# Designing a minibinder against Helicobacter CutA

The binder covers a patch of helices, loops and strand residues on the divalent-cation tolerance protein CutA from Helicobacter. The patch is largely polar and rich in glutamate, with leucine and isoleucine offering some nonpolar surface along one helix.

Target sequence: MRLMLLQTTTTESNAKLLIEIALQSRLCPCIQQTQIQSSYVWKKDSNFSQIVSEAEVLLNFKVFKKDFKKLKKDLLENHAYELPEIVGIKLYKVSREYKKWCKNAFLDNLE

Starting binder sequence: SRVERMRALLKAMKKVYRRSSGGEPLATLSEADLQEIADAVRRLFGTEFSAELIEFIRQYFERNFGEEYFEELMRLLQ

Structure prediction before any mutation:
């Protein structure tokens, strides 16, 4: 059973919605967010492009490989961007007790 | 629930974006398009709107329609 990160960037208000959806799905026991500054090329019209800088929220969702596709689908459906950045990152090593915690996070008898 | 209403609103706005985009990053909205979104907001959230909801709508409009359409939407919701 392999733990991964699903990483995406979005607006602050959309990040709140995505976090709620992911936790309610019971596919993702841990989500970390950070504020970032993004810089990218934006095509204003067919003849012009410009460099844009803006504040965004970066989200890291802890998810097992078997659940990755389902989480990705849920996040895509609820992402505020039409062309969202969603990246899967394989984790080389994960501490054993943390991985065990992730496995057991949604067992009902643990409340 | 609040999450379900937020998801439904987002779905409605995406539907309008996709039919109105014409391949440009910002979609151009008709008066009917704006009224459709306003109707969805009223149906899902009634007549009193939290600051959090208003900011969610504003940020979506800023990225996909433009702020001028957001101001028009707010006028329709009065």
């Amino acid at each position: 059973m392999r733990l991964m990160l699903l990483q995406t960037t979005t607006t602050e208000s959309n990040a709140k919605l995505l976090i709620e959806i992911a936790l309610q799905s019971r596919l993702c026991p841990c989500i970390q967010q950070t504020q970032i500054q993004s810089s990218y090329v934006w095509k204003k019209d067919s003849n012009f492009s410009q460099i844009v800088s803006e504040a965004e929220v970066l989200l890291n969702f802890k998810v097992f490989k078997k659940d990755f596709k389902k989480l990705k689908k849920d996040l895509l459906e609820n992402h505020a961007y039409e062309l969202p950045e969603i990246v899967g990152i394989k984790l080389y090593k994960v501490s054993r007790e943390y991985k065990k915690w992730c496995k057991n996070a949604f067992l009902d008898n643990l409340e | 629930s609040r999450v379900e209403r937020m998801r439904a609103l987002l779905k409605a706005m995406k539907k309008v974006y996709r039919r109105s985009s014409g391949g440009e990053p910002l979609a151009t909205l008709s008066e009917a398009d704006l009224q459709e979104i306003a109707d969805a907001v009223r149906r899902l959230f009634g007549t009193e709107f939290s600051a959090e909801l208003i900011e969610f709508i504003r940020q979506y409009f800023e990225r996909n329609f433009g702020e001028e359409y957001f101001e028009e939407l707010m006028r329709l919701l009065q």

The 78-residue minibinder meets this surface mainly through its first and third helices. Helix 1 runs from target Glu20 and Gln24 past Asn78 to Glu82, while helix 3 lies across target Ser13 and Leu17 and reaches Ala80, Tyr81 and Glu54.

All structures and binding outcomes here are computed predictions rather than measurements. Each mutant is made from, and compared with, the best design so far.

## 1. P25F

P25F, in a binder loop, leaves predicted binding about the same and is not kept. Proline rests against target Trp42, and phenylalanine does likewise. Aromatic rings can stack favorably, but here the larger side chain finds no new partner and appears to add little.

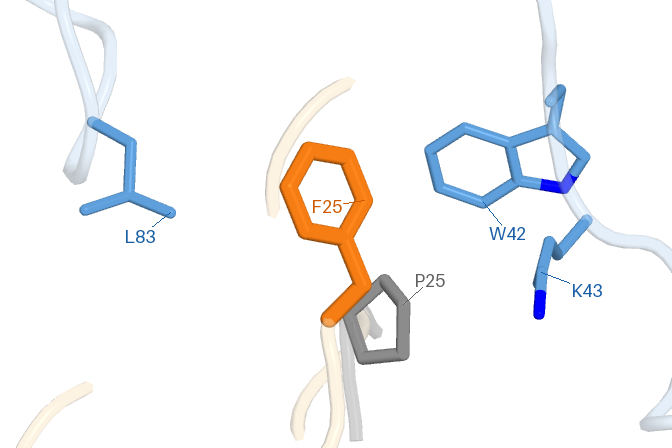
P25F beside target Trp42, Lys43 and Leu83, with the old side chain in gray, the new one in orange and target residues in blue. Each close-up shows one of several predicted models, with close polar atoms joined by dashes; some don't hold up in repeat predictions, and the text doesn't count them.

## 2. E55L

The helix 3 mutant E55L is predicted to bind better and becomes the best design so far. Glutamate and leucine each only graze target Ser13, so the contacts do not explain the gain. One possibility is that shedding a negative charge helps next to an acidic surface.

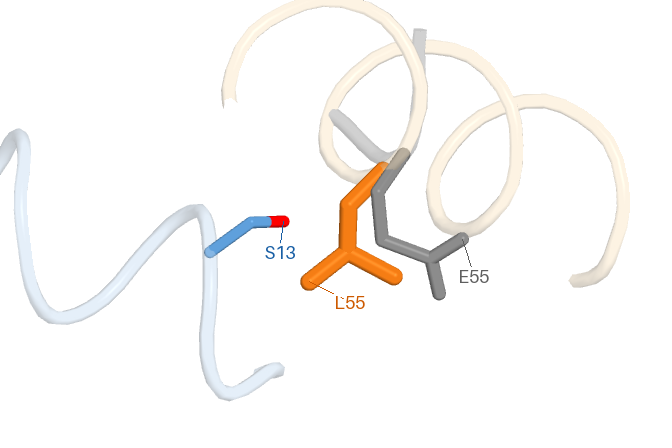
E55L next to target Ser13.

## 3. E52R

E52R comes out far behind in the prediction and is dropped. Binder Glu52, on helix 3, lies against target Lys16 and forms a salt bridge with it. With arginine there, the binder cannot be placed reliably on the target. A likely cause is that a positive side chain now faces the positive lysine.

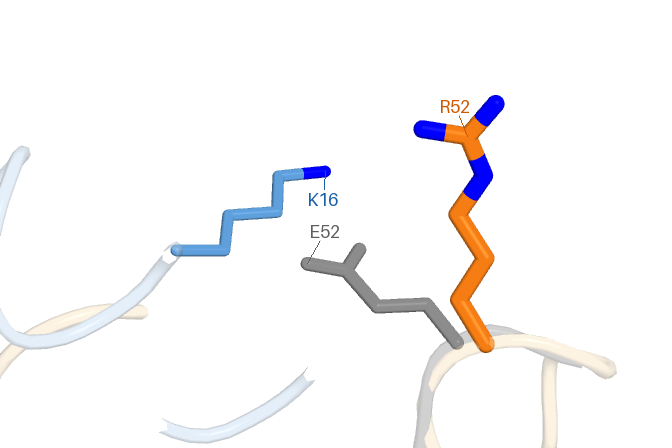
E52R laid onto the earlier design's pose, near target Lys16.

## 4. R7L

R7L is expected to reduce affinity sharply, so Arg7 stays. From helix 1, this arginine leans on target Ile21 and Asn78 and hydrogen-bonds to the asparagine. The mutant has no dependable modelled position. Leucine could plausibly supply nonpolar contact, but it is shorter and its side chain cannot make the hydrogen bond.

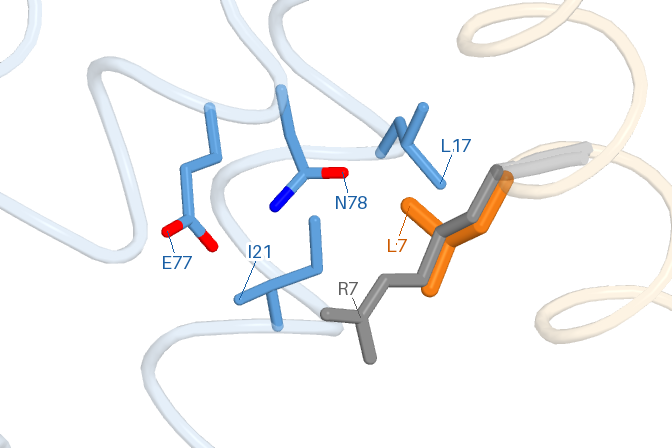
R7L among target Leu17, Ile21, Glu77 and Asn78.

## 5. E52W

E52W is expected to enhance affinity greatly, and it joins E55L in the best design so far. Binder position 52 gives up its salt bridge to target Lys16. In exchange, tryptophan spreads over target Ser13, Lys16 and Leu17 and hydrogen-bonds to the Ser13 backbone. Other binder residues gain contacts too: Met6 with target Leu17, and Phe56 with target Asn14.

The indole ring seems well suited to this spot, since it can cover leucine and the hydrocarbon stem of lysine while offering a hydrogen bond donor. The salt bridge is evidently dispensable, which suggests that E52R suffers from more than its loss.

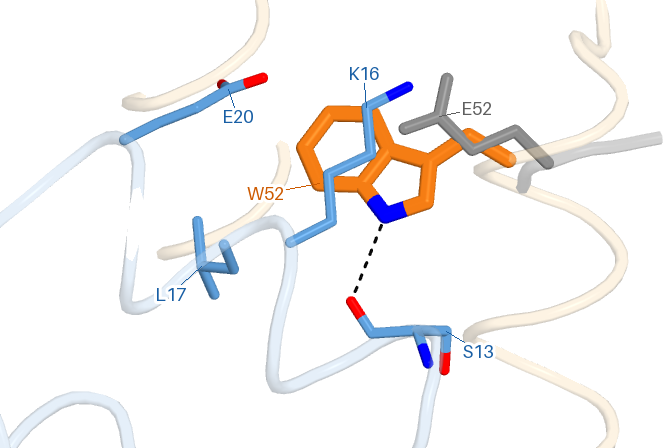
E52W with target Ser13, Lys16, Leu17 and Glu20.

## 6. N64H

The N64H mutant scores about level with the best design so far and is set aside. Binder Asn64, on helix 3, hydrogen-bonds to the backbone of target Ala80 in the starting design, but by now only brushes that residue. Histidine restores the bond without a clear benefit, perhaps because it merely replaces a bond to water.

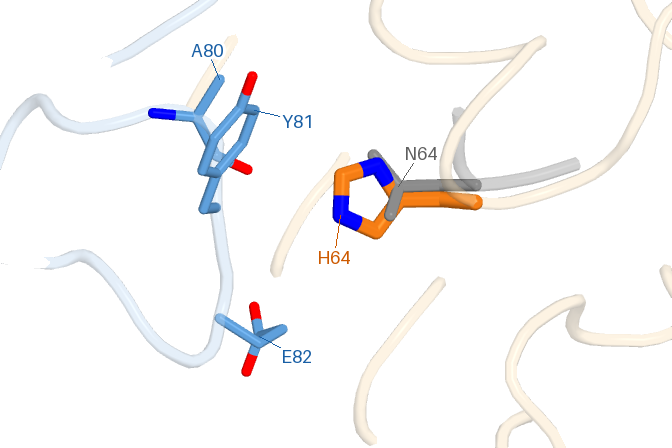
N64H near target Ala80, Tyr81 and Glu82.

## 7. F56S

With F56S, the design is expected to be a much weaker binder, and the mutation is discarded. Binder Phe56 extends from helix 3 onto target Ser13, Asn14 and Leu17. Once serine replaces it, the prediction no longer settles on a trustworthy complex. A small polar side chain probably leaves bare the surface that the ring covers.

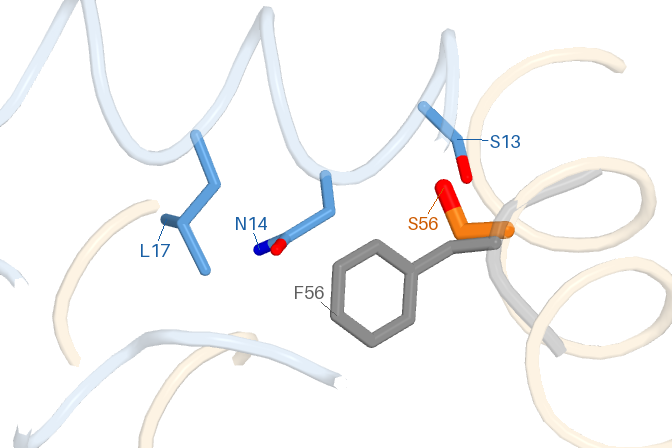
F56S superimposed on the earlier design's pose, with target Ser13, Asn14 and Leu17.

## 8. K14L

K14L scores far below the best design so far and goes no further. Binder Lys14, on helix 1, donates a hydrogen bond to the backbone of target His79. Leucine has no such donor in its side chain, and the mutant's placement is uncertain. Losing a positive charge near target Glu77 and Glu82 may add to the cost.

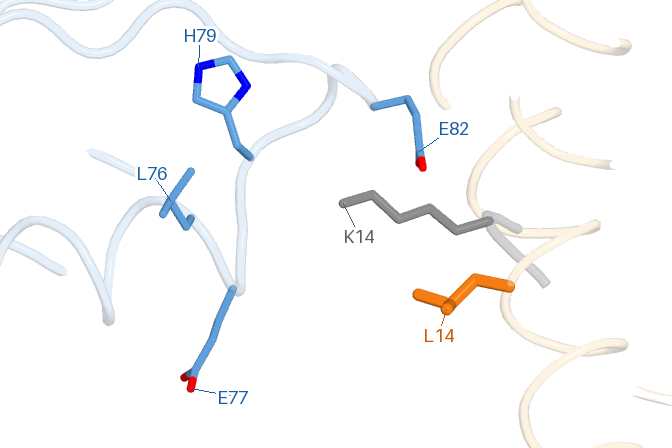
K14L with target Leu76, Glu77, His79 and Glu82.

## 9. F56T

The F56T mutant is predicted to bind worse, so Phe56 remains. Where phenylalanine covers target Ser13, Asn14 and Leu17, threonine hardly reaches Ser13. Binder Leu55 picks up a contact with target Glu12, but this does not make up the difference. As with serine, the side chain seems too small for the space.

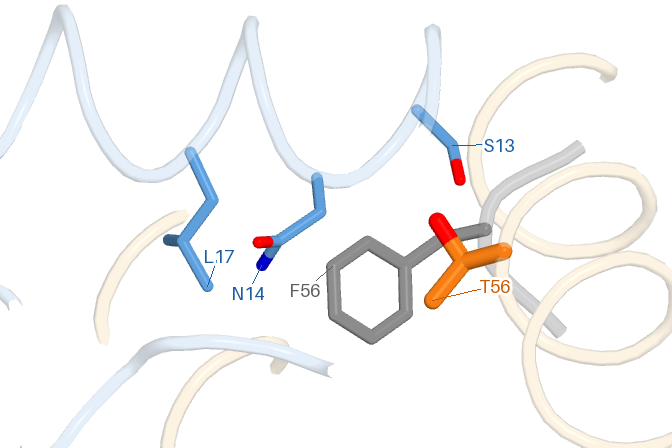
F56T facing target Ser13, Asn14 and Leu17.

## 10. R18K

In the prediction, R18K comes out far behind, and it is not carried forward. Binder Arg18, on helix 1, lies along target Glu82 and forms a salt bridge with it, whereas lysine holds no lasting contact with the target. Positive charge alone appears insufficient. Arginine's longer reach and flat guanidinium group may be what allow it to engage the carboxylate.

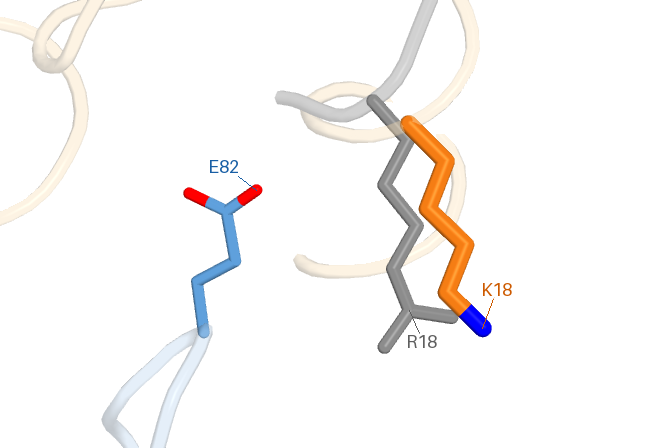
R18K beside target Glu82.

## 11. Q59R

Q59R is expected to reduce affinity by a wide margin and is rejected. Binder Gln59, on helix 3, sits against target Thr11 and hydrogen-bonds to the side chain and backbone of target Ser13. The arginine mutant yields no reliable bound arrangement. Arginine may be too long for this site, and its side chain cannot accept hydrogen bonds as glutamine's can.

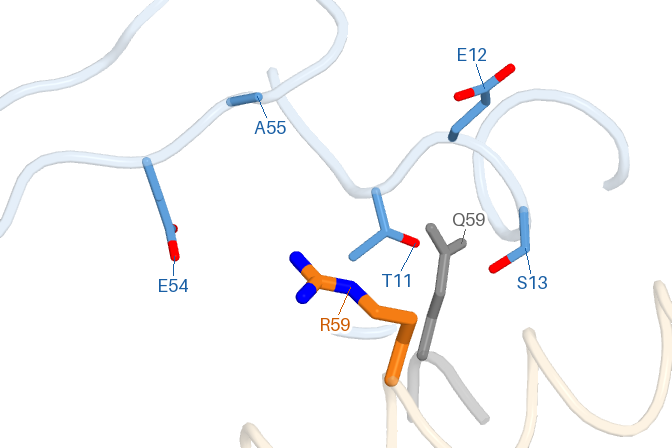
Q59R among target Thr11, Glu12, Ser13, Glu54 and Ala55.

## 12. F56M

F56M gives what is expected to be a weaker binder, and Phe56 again stays. Methionine touches the same target residues, Ser13, Asn14 and Leu17, so the contacts alone do not account for the drop. Taken with serine and threonine, it suggests that a broad, rigid ring fits here better than a small or flexible side chain.

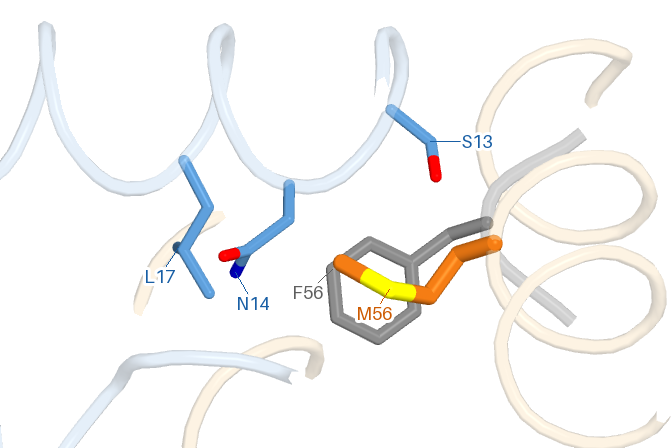
F56M against target Ser13, Asn14 and Leu17.

## 13. Y17R

Predicted binding is essentially unchanged by Y17R, which is not adopted. Arginine at this helix 1 position rests on target Glu82 as tyrosine does, but neighboring binder Arg18 loses both its packing and its salt bridge with that glutamate. The arginines may compete for the same partner, with the new one compensating for what the old one gives up.

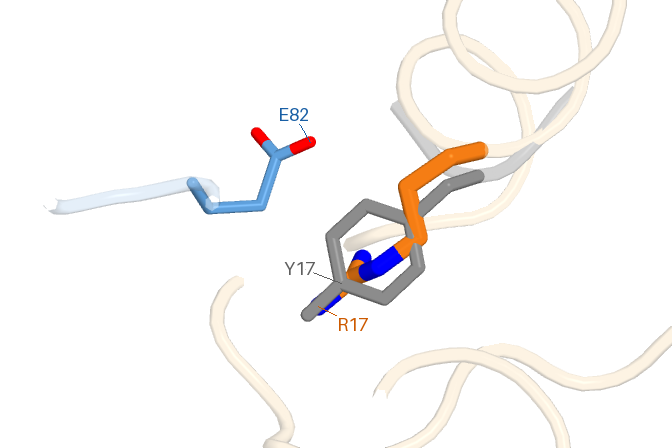
Y17R next to target Glu82.

## 14. S20A

S20A makes no appreciable difference in the prediction, and Ser20 is retained. Neither serine nor alanine at this helix 1 position keeps in contact with the target, which fits a site that contributes little to the interface.

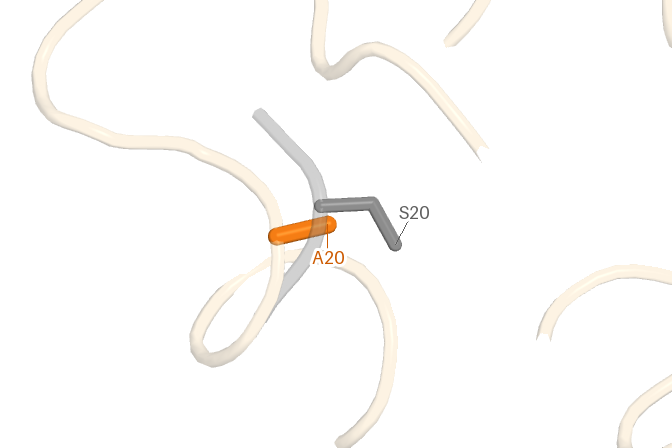
S20A, with no target residue close enough to be drawn.

## 15. R63F

R63F scores below the best design so far and is left out. Binder Arg63, on helix 3, forms a salt bridge with target Glu54, and it both presses against and hydrogen-bonds to target Tyr81. Phenylalanine keeps the packing against the tyrosine but loses the polar interactions, which are therefore likely to be a useful part of arginine's contribution.

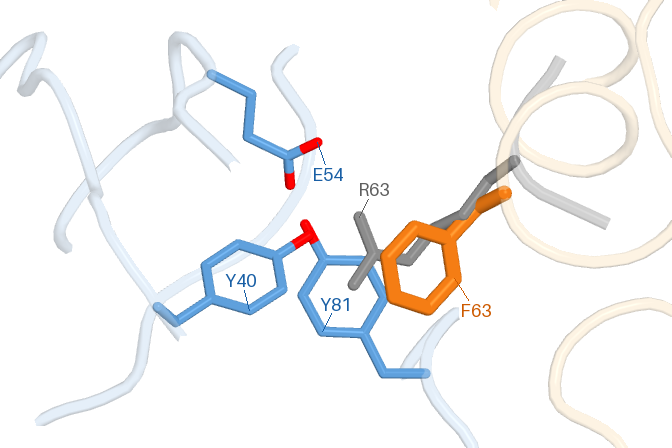
R63F with target Tyr40, Glu54 and Tyr81.

## 16. L55F

The L55F mutant is predicted to bind far worse, so Leu55 is kept. In the best design so far, this leucine sits against target Ser13. Phenylalanine contacts target Glu12 as well, but binder Trp52 loses its hydrogen bond to the Ser13 backbone. The bulkier ring may nudge helix 3 out of position, so that an added contact costs a more valuable one nearby.

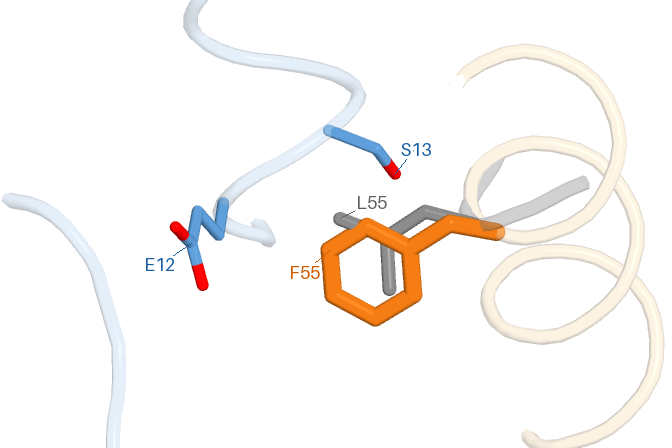
L55F beside target Glu12 and Ser13.

## 17. N64S

N64S comes out ahead in the prediction and is added to the best design so far. Binder Asn64 only skims target Ala80, and serine has no persistent contact with the target, so no new interaction explains the improvement. Since histidine bonds to Ala80 without benefit, a smaller residue may simply let the rest of helix 3 settle more comfortably.

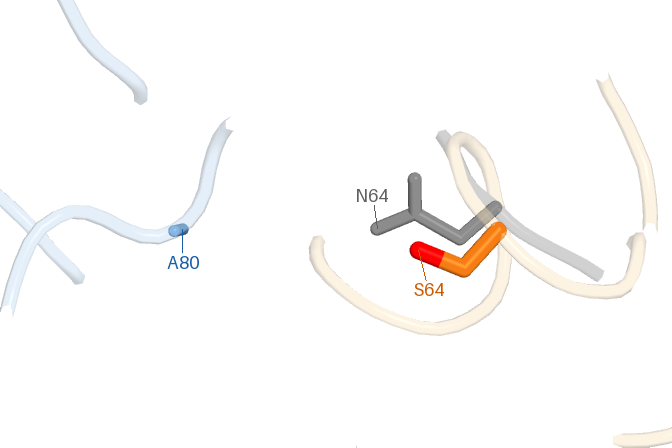
N64S near target Ala80.

## 18. Q59E

Q59E is expected to leave affinity about where it is, and Gln59 stays. Glutamate preserves the packing against target Thr11 and the hydrogen bonds to the side chain and backbone of Ser13. It adds a hydrogen bond to Thr11 but brings a negative charge close to target Glu12, and these effects may cancel. Unlike arginine, it shares glutamine's size and ability to accept hydrogen bonds.

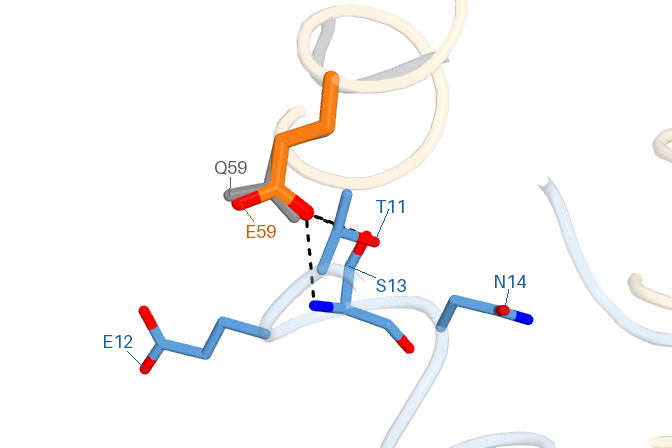
Q59E among target Thr11, Glu12, Ser13 and Asn14.

## The final design

The best design overall carries E52W, E55L and N64S. It is predicted to bind far better than the starting design, and its interface is modelled with confidence.

Final binder sequence: SRVERMRALLKAMKKVYRRSSGGEPLATLSEADLQEIADAVRRLFGTEFSAWLILFIRQYFERSFGEEYFEELMRLLQ

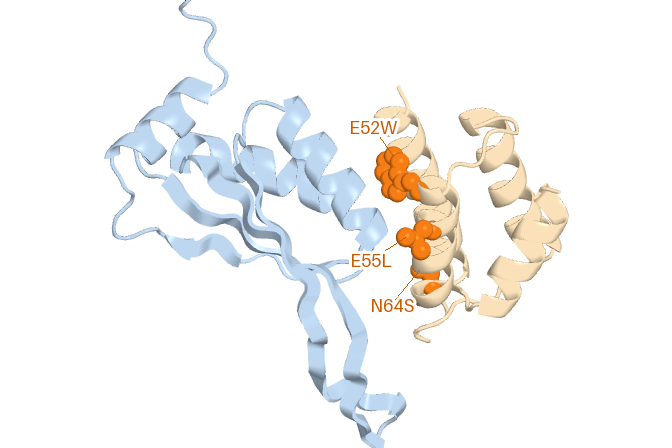
The whole final complex, with the target in pale blue, the binder in pale orange and the side chains that differ from the start as orange spheres.

## What this target wants from a binder

On binder helix 3, the predictions favor large aromatic side chains over the target helix bearing Ser13 and Leu17: tryptophan at position 52 and phenylalanine at 56. Beside them, position 55 does best with the moderately sized leucine, and position 59 with glutamine or glutamate, either of which can hydrogen-bond to target Ser13. A small serine is preferred at position 64.

Elsewhere the predictions favor long, positively charged binder residues with specific polar partners. Binder Arg7 pairs with target Asn78, Lys14 with the His79 backbone, Arg18 with Glu82, and Arg63 with Glu54 and Tyr81. Binder positions 17, 20 and 25 tolerate the substitutions tried but gain nothing clear from them.

The predictions argue against hydrophobic replacements at binder positions 7, 14 and 63, arginine at 52 or 59, a smaller or more flexible residue at 56, and a bulky ring at 55. Even lysine for arginine at 18 is strongly disfavored, which suggests that a side chain needs suitable reach and shape, as well as suitable charge, to engage this acidic surface.